Reshaping a nanobody against a bacterial thioesterase domain-containing protein

The nanobody covers a surface built from three parts of a bacterial thioesterase domain-containing protein: a helix near the N-terminus, a loop from the middle of the chain, and the C-terminal tail. Acidic and polar side chains lie among hydrophobic ones across this patch.

Target sequence: MTGLTREQTEEMKTSLFAPWVQDLNLTIEHAGADRAVVRMPFSERLTRVGGTVCGQAIMALADTSMVFLISGAFGEFRPMTTVTQTTSFMRAIAERDVIAEARLLKLGRTMAFGDVTIRADGEDAPAGHVSSTYAIIPQKG

Starting nanobody: QVQLQESGGGLVQAGGSLRLSCAASGSVTGLGIVTWYRQAPGKQREWVATMWKGGSTNYASSVEGRFTLSRDNAKNTVYLQMNSLKPEDTAVYYCNLIQKQKMYWGQGTQVTVSS

Here is the predicted structure of the unmutated complex.
């Protein structure tokens, strides 16, 4: 029913997000009514000491994935802002694309609740989990 | 700096038509994502329709089939053609533009549909 096309997700990437977030070169593989899948390609630039993908990039991926999740649920972008984001890093990821799968837990009129599972490409076991809430910003009128 | 100005609102009888315009001026380098919202008295603002930069459109179910978006890139203007209007369409209609990480709002134009 709702969801976003590939062209629409590309427009969102360039219109909504800071240039440094755009530099993650995210691919929105799915942005449906209650689920979004976002790929962050591996880059040496994301590697921290110890050879693993840095947590800052993983947190940015998760937060960005929530925007596509909620926008997919509406079938359009509405102004929104992160209220909470809690990340559990359970397993390191090295030299692999990172896959974020966001799922909508509840979409209310003014609040959205979701979680994001983080995994290395090619692995089923989660490497991280994110719980997030967003406010849908009321528009002045 | 970008400014948006809505126009084309007014009073119309049920079943009638109006065309709203959202004109962007100032430092406009082409239209980004343009969205129409509306707000009836005592109610929350609701999404109506979105014109994406690439030309695709999405409509709220309550207006699909009756409202049509179009644009004139030379004038940096998006139009909302509203046909088969109903009293439930009575609201202030607001235009929103998202462009280069910035969001702009117009002042709104009143649409009143009498029964």

All structures and binding effects here are model predictions, and experiments might show something different. Residues are numbered sequentially along each chain, not by an antibody scheme. Each variant is built from and compared with the parent sequence, meaning the best design so far.

Does T35R/I98S sacrifice binding strength? Yes, predicted strength falls sharply. The binder's Ile98, in CDR3, rests against target Ser15, Leu16 and Phe77, while its Thr35, in CDR1, makes no steady contact. The variant has no reliable placement on the target. Serine probably leaves a hydrophobic patch uncovered, but the bulky new arginine could also be responsible. The starting design remains the parent sequence.

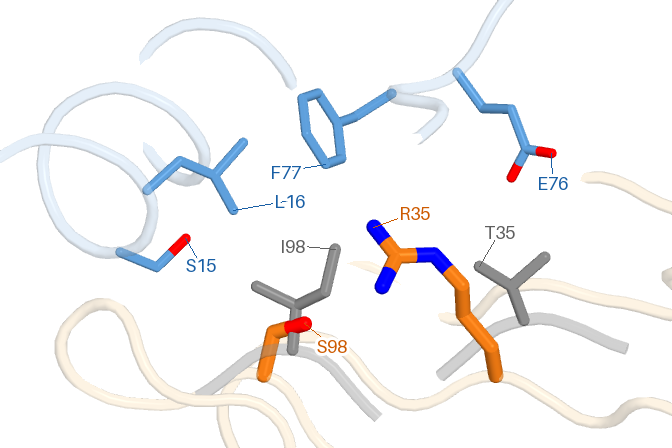
I98S and T35R, with old side chains in gray, new ones in orange, and target Ser15, Leu16, Glu76 and Phe77 in blue. The close-ups each come from a single predicted structure, whose polar contacts are dashed; the text counts only contacts that most of the models share.

Is the N58Q/M103S variant a poorer binder than the parent sequence? Yes, it is predicted to be much poorer. In the parent, Asn58 of CDR2 hydrogen-bonds to target Gln8, and Met103 of CDR3 lies against target Pro79. The variant's contacts are uncertain, but a longer amide may overshoot its partner, and serine offers little of methionine's nonpolar surface. Neither swap is kept.

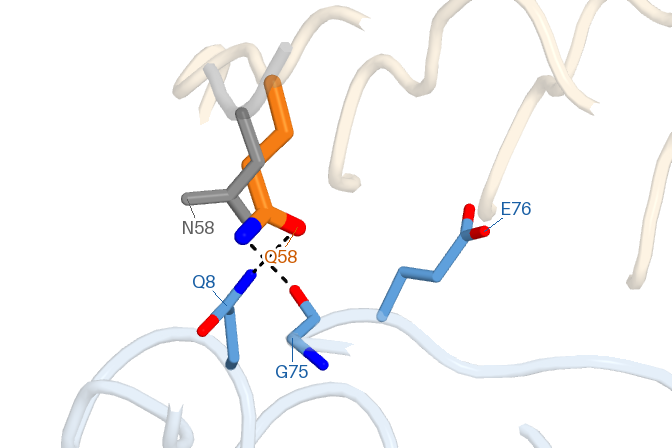
N58Q beside target Gln8, Gly75 and Glu76.

Does G54D/N58S strengthen the binder's hold on the target? No, modelled binding gets much weaker. In CDR2, the backbone of Gly54 hydrogen-bonds to target Glu11, and Asn58 to target Gln8. No trustworthy bound arrangement emerges after the swaps. Aspartate may be repelled by Glu11, and serine may be too short to reach Gln8. Both are dropped.

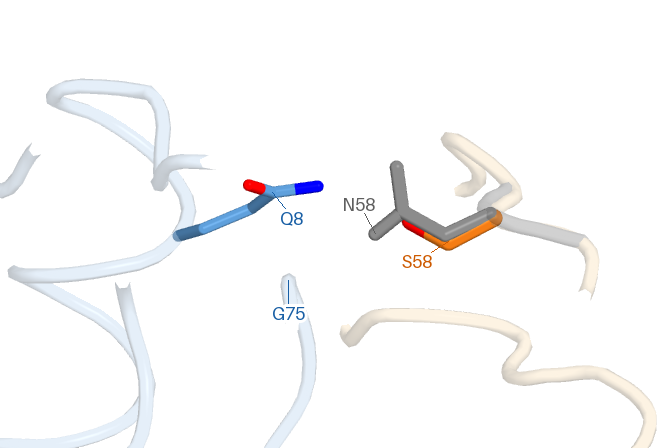
N58S, laid onto the parent's pose, near target Gln8 and Gly75.

Can I order I33A/T50S without worrying about losing binding? No, binding is expected to drop steeply. Ile33 in CDR1 only grazes target Glu11 and Ser15, and Thr50 in CDR2 only brushes target Glu76. Such faint contacts do not explain the loss, and the variant cannot be placed with confidence. One or both side chains may help support the binder's own loops. The parent sequence stands.

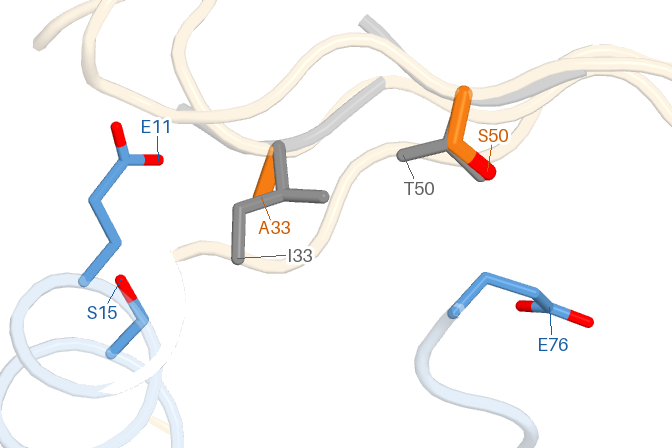
I33A and T50S, overlaid on the parent's pose, with target Glu11, Ser15 and Glu76.

Does I33S/I98G sacrifice binding strength? Yes, the computed loss is large. The binder gives up Ile33's light touch on the helix and the Ile98 side chain that covers target Leu16 and Phe77, and its position becomes uncertain. Lost hydrophobic contact would fit both serine and glycine at position 98, though neither is tested alone. Both isoleucines stay.

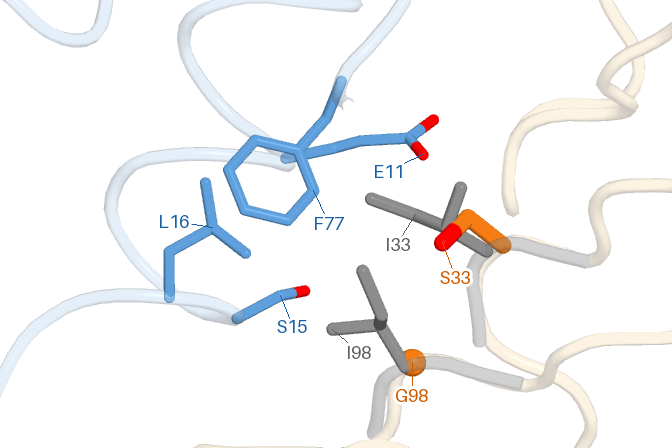
I98G and I33S, set onto the parent's pose, with target Glu11, Ser15, Leu16 and Phe77.

Is the W52F/Q101R variant a poorer binder than the parent sequence? No, it is predicted to be a better one. In CDR2, Trp52 touches target Leu4, Gln8, Glu11 and Met12, and the smaller phenylalanine keeps Gln8 and Met12. In CDR3, Arg101 gives up glutamine's hydrogen bonds to the backbone of target Thr14 and Phe17. It retains the backbone-to-backbone bond with Ser15 and lays its long side chain against Leu16 and Pro19.

The binder's framework adjusts too: Tyr37 gains a hydrogen bond to target Glu76 and contact with Gln139, Trp47 reaches target Gly75, and Trp105 loses its hydrogen bond to target Gln139. The gain may reflect a better overall seating, and neither swap can be credited alone. Both enter the parent sequence.

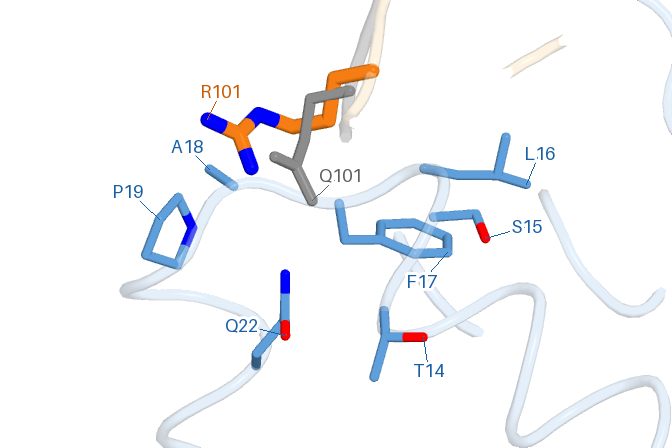
Q101R along the target stretch from Thr14 to Pro19.

Does F52I/R101T strengthen the binder's hold? No, predicted binding is far weaker. The variant has no dependable bound structure. Both new side chains branch close to the backbone, so isoleucine may fit poorly where the flat ring meets target Gln8 and Met12, and threonine probably cannot match arginine's reach to target Leu16 and Pro19. The pair is discarded.

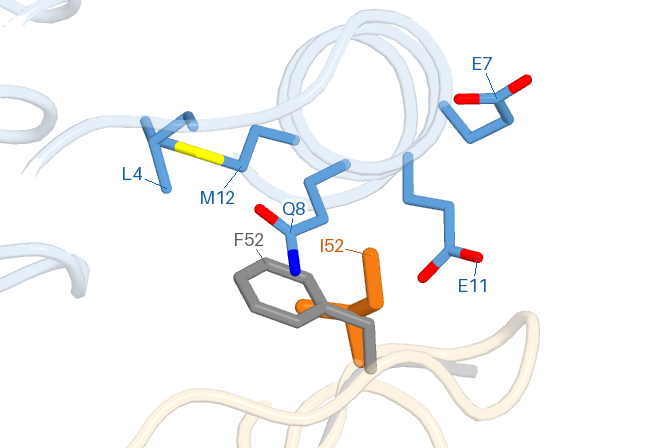
F52I, laid onto the parent's pose, among target Leu4, Gln8, Glu11 and Met12.

Can I order R101M without worrying about losing binding? No, binding is predicted to drop. Methionine preserves the backbone bond to target Ser15 but settles against Phe17 in place of Leu16 and Pro19. A long, flexible side chain therefore seems insufficient, and arginine's extra reach or charged tip may matter. Arg101 stays.

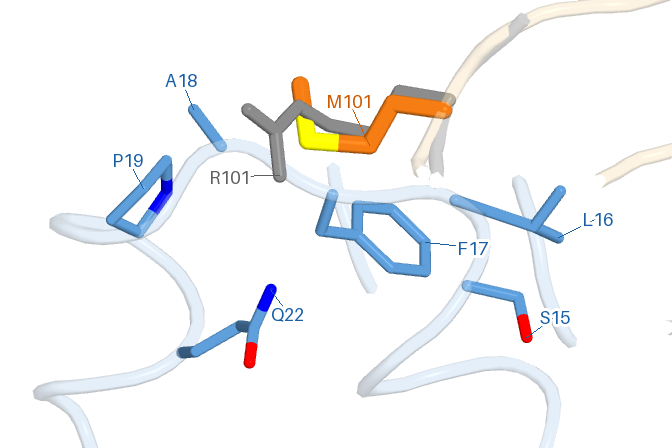
R101M beside target Ser15, Leu16, Phe17 and Pro19.

Does T50V/G54R sacrifice binding strength? No, predicted strength improves. Valine, similar in shape to threonine but without the hydroxyl, makes fuller contact with target Glu76. The binder's Arg54 keeps glycine's backbone hydrogen bond to target Glu11, lies along Glu7 and Glu11, and forms a salt bridge with Glu7. A positive charge plausibly suits this acidic face of the helix, which would also fit the earlier loss with aspartate, although neither variant isolates position 54. Both swaps carry forward.

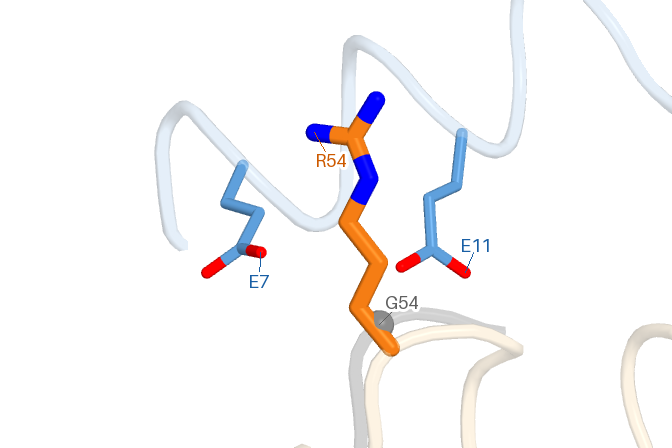
G54R beside target Glu7 and Glu11.

Is the K53P variant a poorer binder than the parent sequence? No, it is modelled as a better binder. Lys53 in CDR2 makes a backbone hydrogen bond to target Glu11. Proline, which has no backbone NH, rests against that residue instead. The binder's Ile33 gains contact with target Ser15, while its Phe52 loses a Glu11 contact that comes and goes between models. The rigid ring may hold CDR2 in a shape worth more than the lost bond. Pro53 joins the parent sequence.

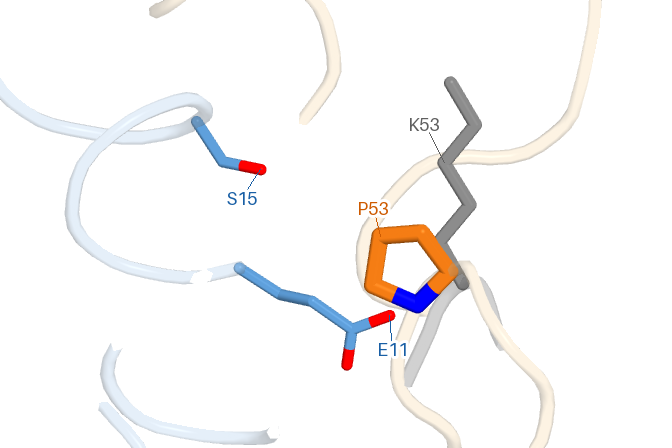
K53P near target Glu11 and Ser15.

Does V50L/F52Y strengthen the binder's hold? No, computed binding weakens greatly. The parent's Val50 already meets target Glu76, and its Phe52 meets target Gln8 and Met12. Both swaps add bulk, so crowding is plausible, as is a cost for burying tyrosine's hydroxyl. Without a reliable structure for the variant, the cause stays open. Neither is kept.

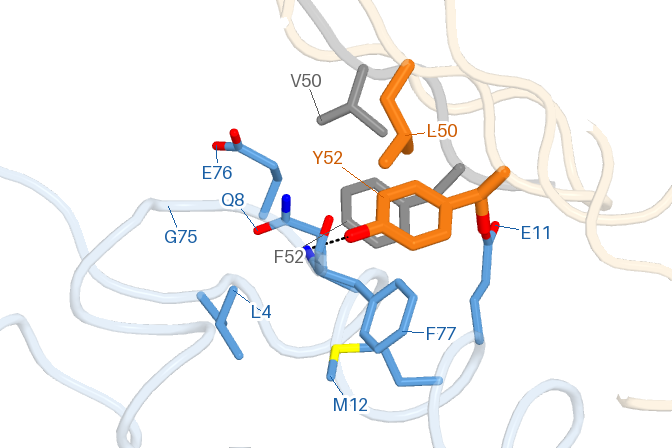
F52Y and V50L with target Gln8, Met12, Gly75 and Glu76.

Can I order F52L without worrying about losing binding? No, a large drop is expected. This swap alone leaves the binder without a well-defined place on the target. Leucine is hydrophobic too, so the surface at target Gln8 and Met12 appears to need a flat aromatic ring, as phenylalanine and the original tryptophan provide. Phe52 remains.

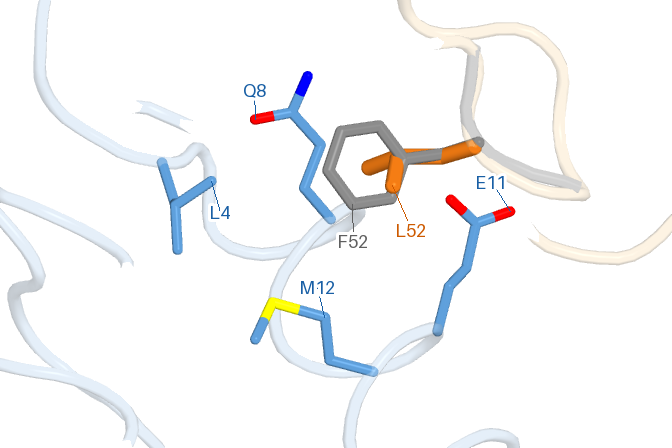
F52L, overlaid on the parent's pose, with target Leu4, Gln8, Glu11 and Met12.

Does I33M/F52R sacrifice binding strength? Yes, much of the predicted strength is lost. In the parent, Ile33 now touches target Met12 and Ser15, so it and Phe52 both bear on Met12. Where the replacements sit is uncertain. Arginine would trade the ring for a charge beside that nonpolar residue, and flexible methionine may fit less snugly than isoleucine. The parent sequence is unchanged.

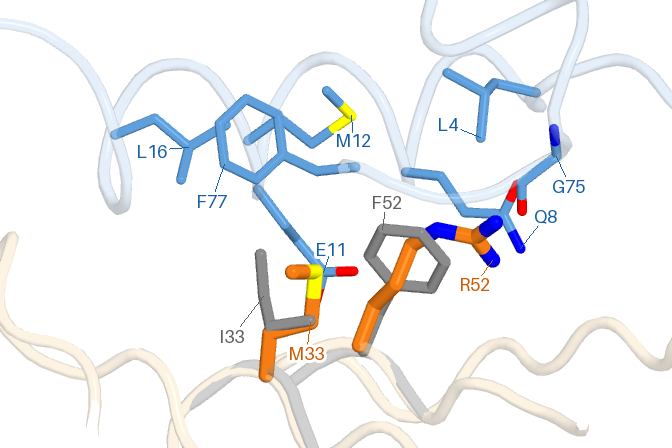
F52R and I33M, set onto the parent's pose, near target Gln8, Met12, Leu16 and Phe77.

Is the R101Y variant a poorer binder than the parent sequence? Yes, it is predicted to be far poorer. The parent's Arg101 by now spans target Leu16, Phe17 and Pro19. Tyrosine keeps Leu16, Pro19 and the backbone bond to Ser15 but loses Phe17, and the binder's Asn58 loses its hydrogen bond to target Gln8. A stiff ring may shift the whole binder, though these modest changes only partly explain so large a loss. Arginine is retained.

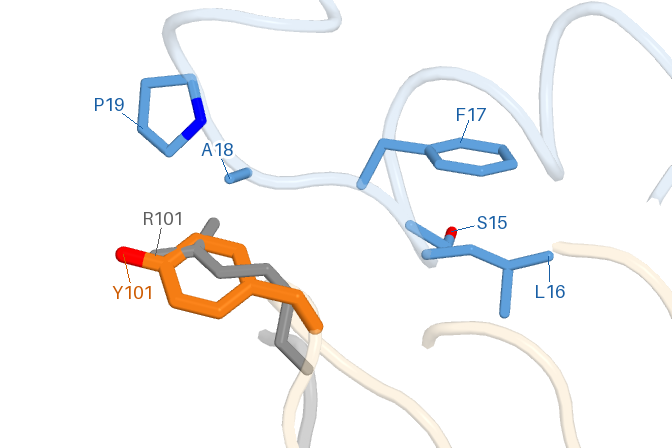
R101Y beside target Ser15, Leu16, Phe17 and Pro19.

Does P53A strengthen the binder's hold? No, modelled binding gets weaker. Alanine restores the backbone hydrogen bond to target Glu11, and the binder's Phe52 touches Glu11 again. However, its Ile33 loses contact with target Ser15, and its Trp105 with target Gly141. This largely reverses the changes that came with proline, suggesting that loop shape outweighs that bond. Pro53 stays.

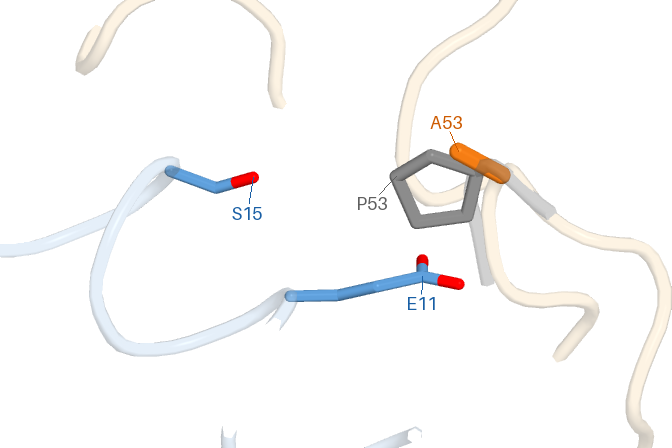
P53A near target Glu11 and Ser15.

Can I order P53L without worrying about losing binding? No, binding is expected to fall. Leucine both touches target Glu11 and hydrogen-bonds to it through the backbone. The binder's Phe52 also reaches Glu11 and its Arg45 bonds to the backbone of target Lys140, yet Ile33 again loses target Ser15. Lysine, alanine and leucine all trail proline, which points to its backbone constraint as the likely advantage. The swap is dropped.

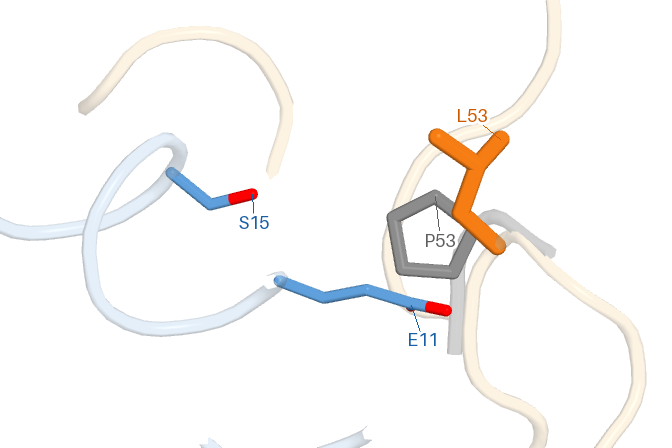
P53L near target Glu11 and Ser15.

The best design overall carries T50V/W52F/K53P/G54R/Q101R. It is predicted to bind far better than the starting nanobody, and its interface is modelled with confidence.

Final sequence: QVQLQESGGGLVQAGGSLRLSCAASGSVTGLGIVTWYRQAPGKQREWVAVMFPRGSTNYASSVEGRFTLSRDNAKNTVYLQMNSLKPEDTAVYYCNLIQKRKMYWGQGTQVTVSS

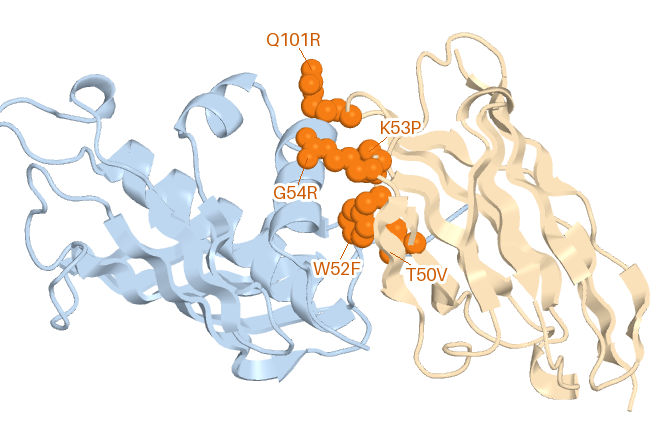
The whole final complex, with the target in pale blue, the binder in pale orange, and side chains that differ from the start as orange spheres.

The predictions favor a binder whose CDR2 fits closely against the target's N-terminal helix. Single swaps support phenylalanine at 52 against target Gln8 and Met12, proline at 53 against target Glu11, and, in CDR3, arginine at 101 across target Leu16, Phe17 and Pro19. Paired swaps suggest valine at 50 beside target Glu76 and arginine at 54 over target Glu7 and Glu11, with the salt bridge going to Glu11 in the final model. On similarly shared evidence, they favor keeping the binder's hydrophobic Ile33, Ile98 and Met103 and its hydrogen-bonding Asn58. Framework residues Tyr37, Arg45, Trp47 and Trp105, never varied here, cover the target's middle loop and tail.

The predictions disfavor a nonaromatic residue at 52 and the tested replacements for Pro53 and Arg101. Less certainly, they argue against negative charge at 54, extra bulk at 50 and 52 together, and small side chains at 33, 98 or 103.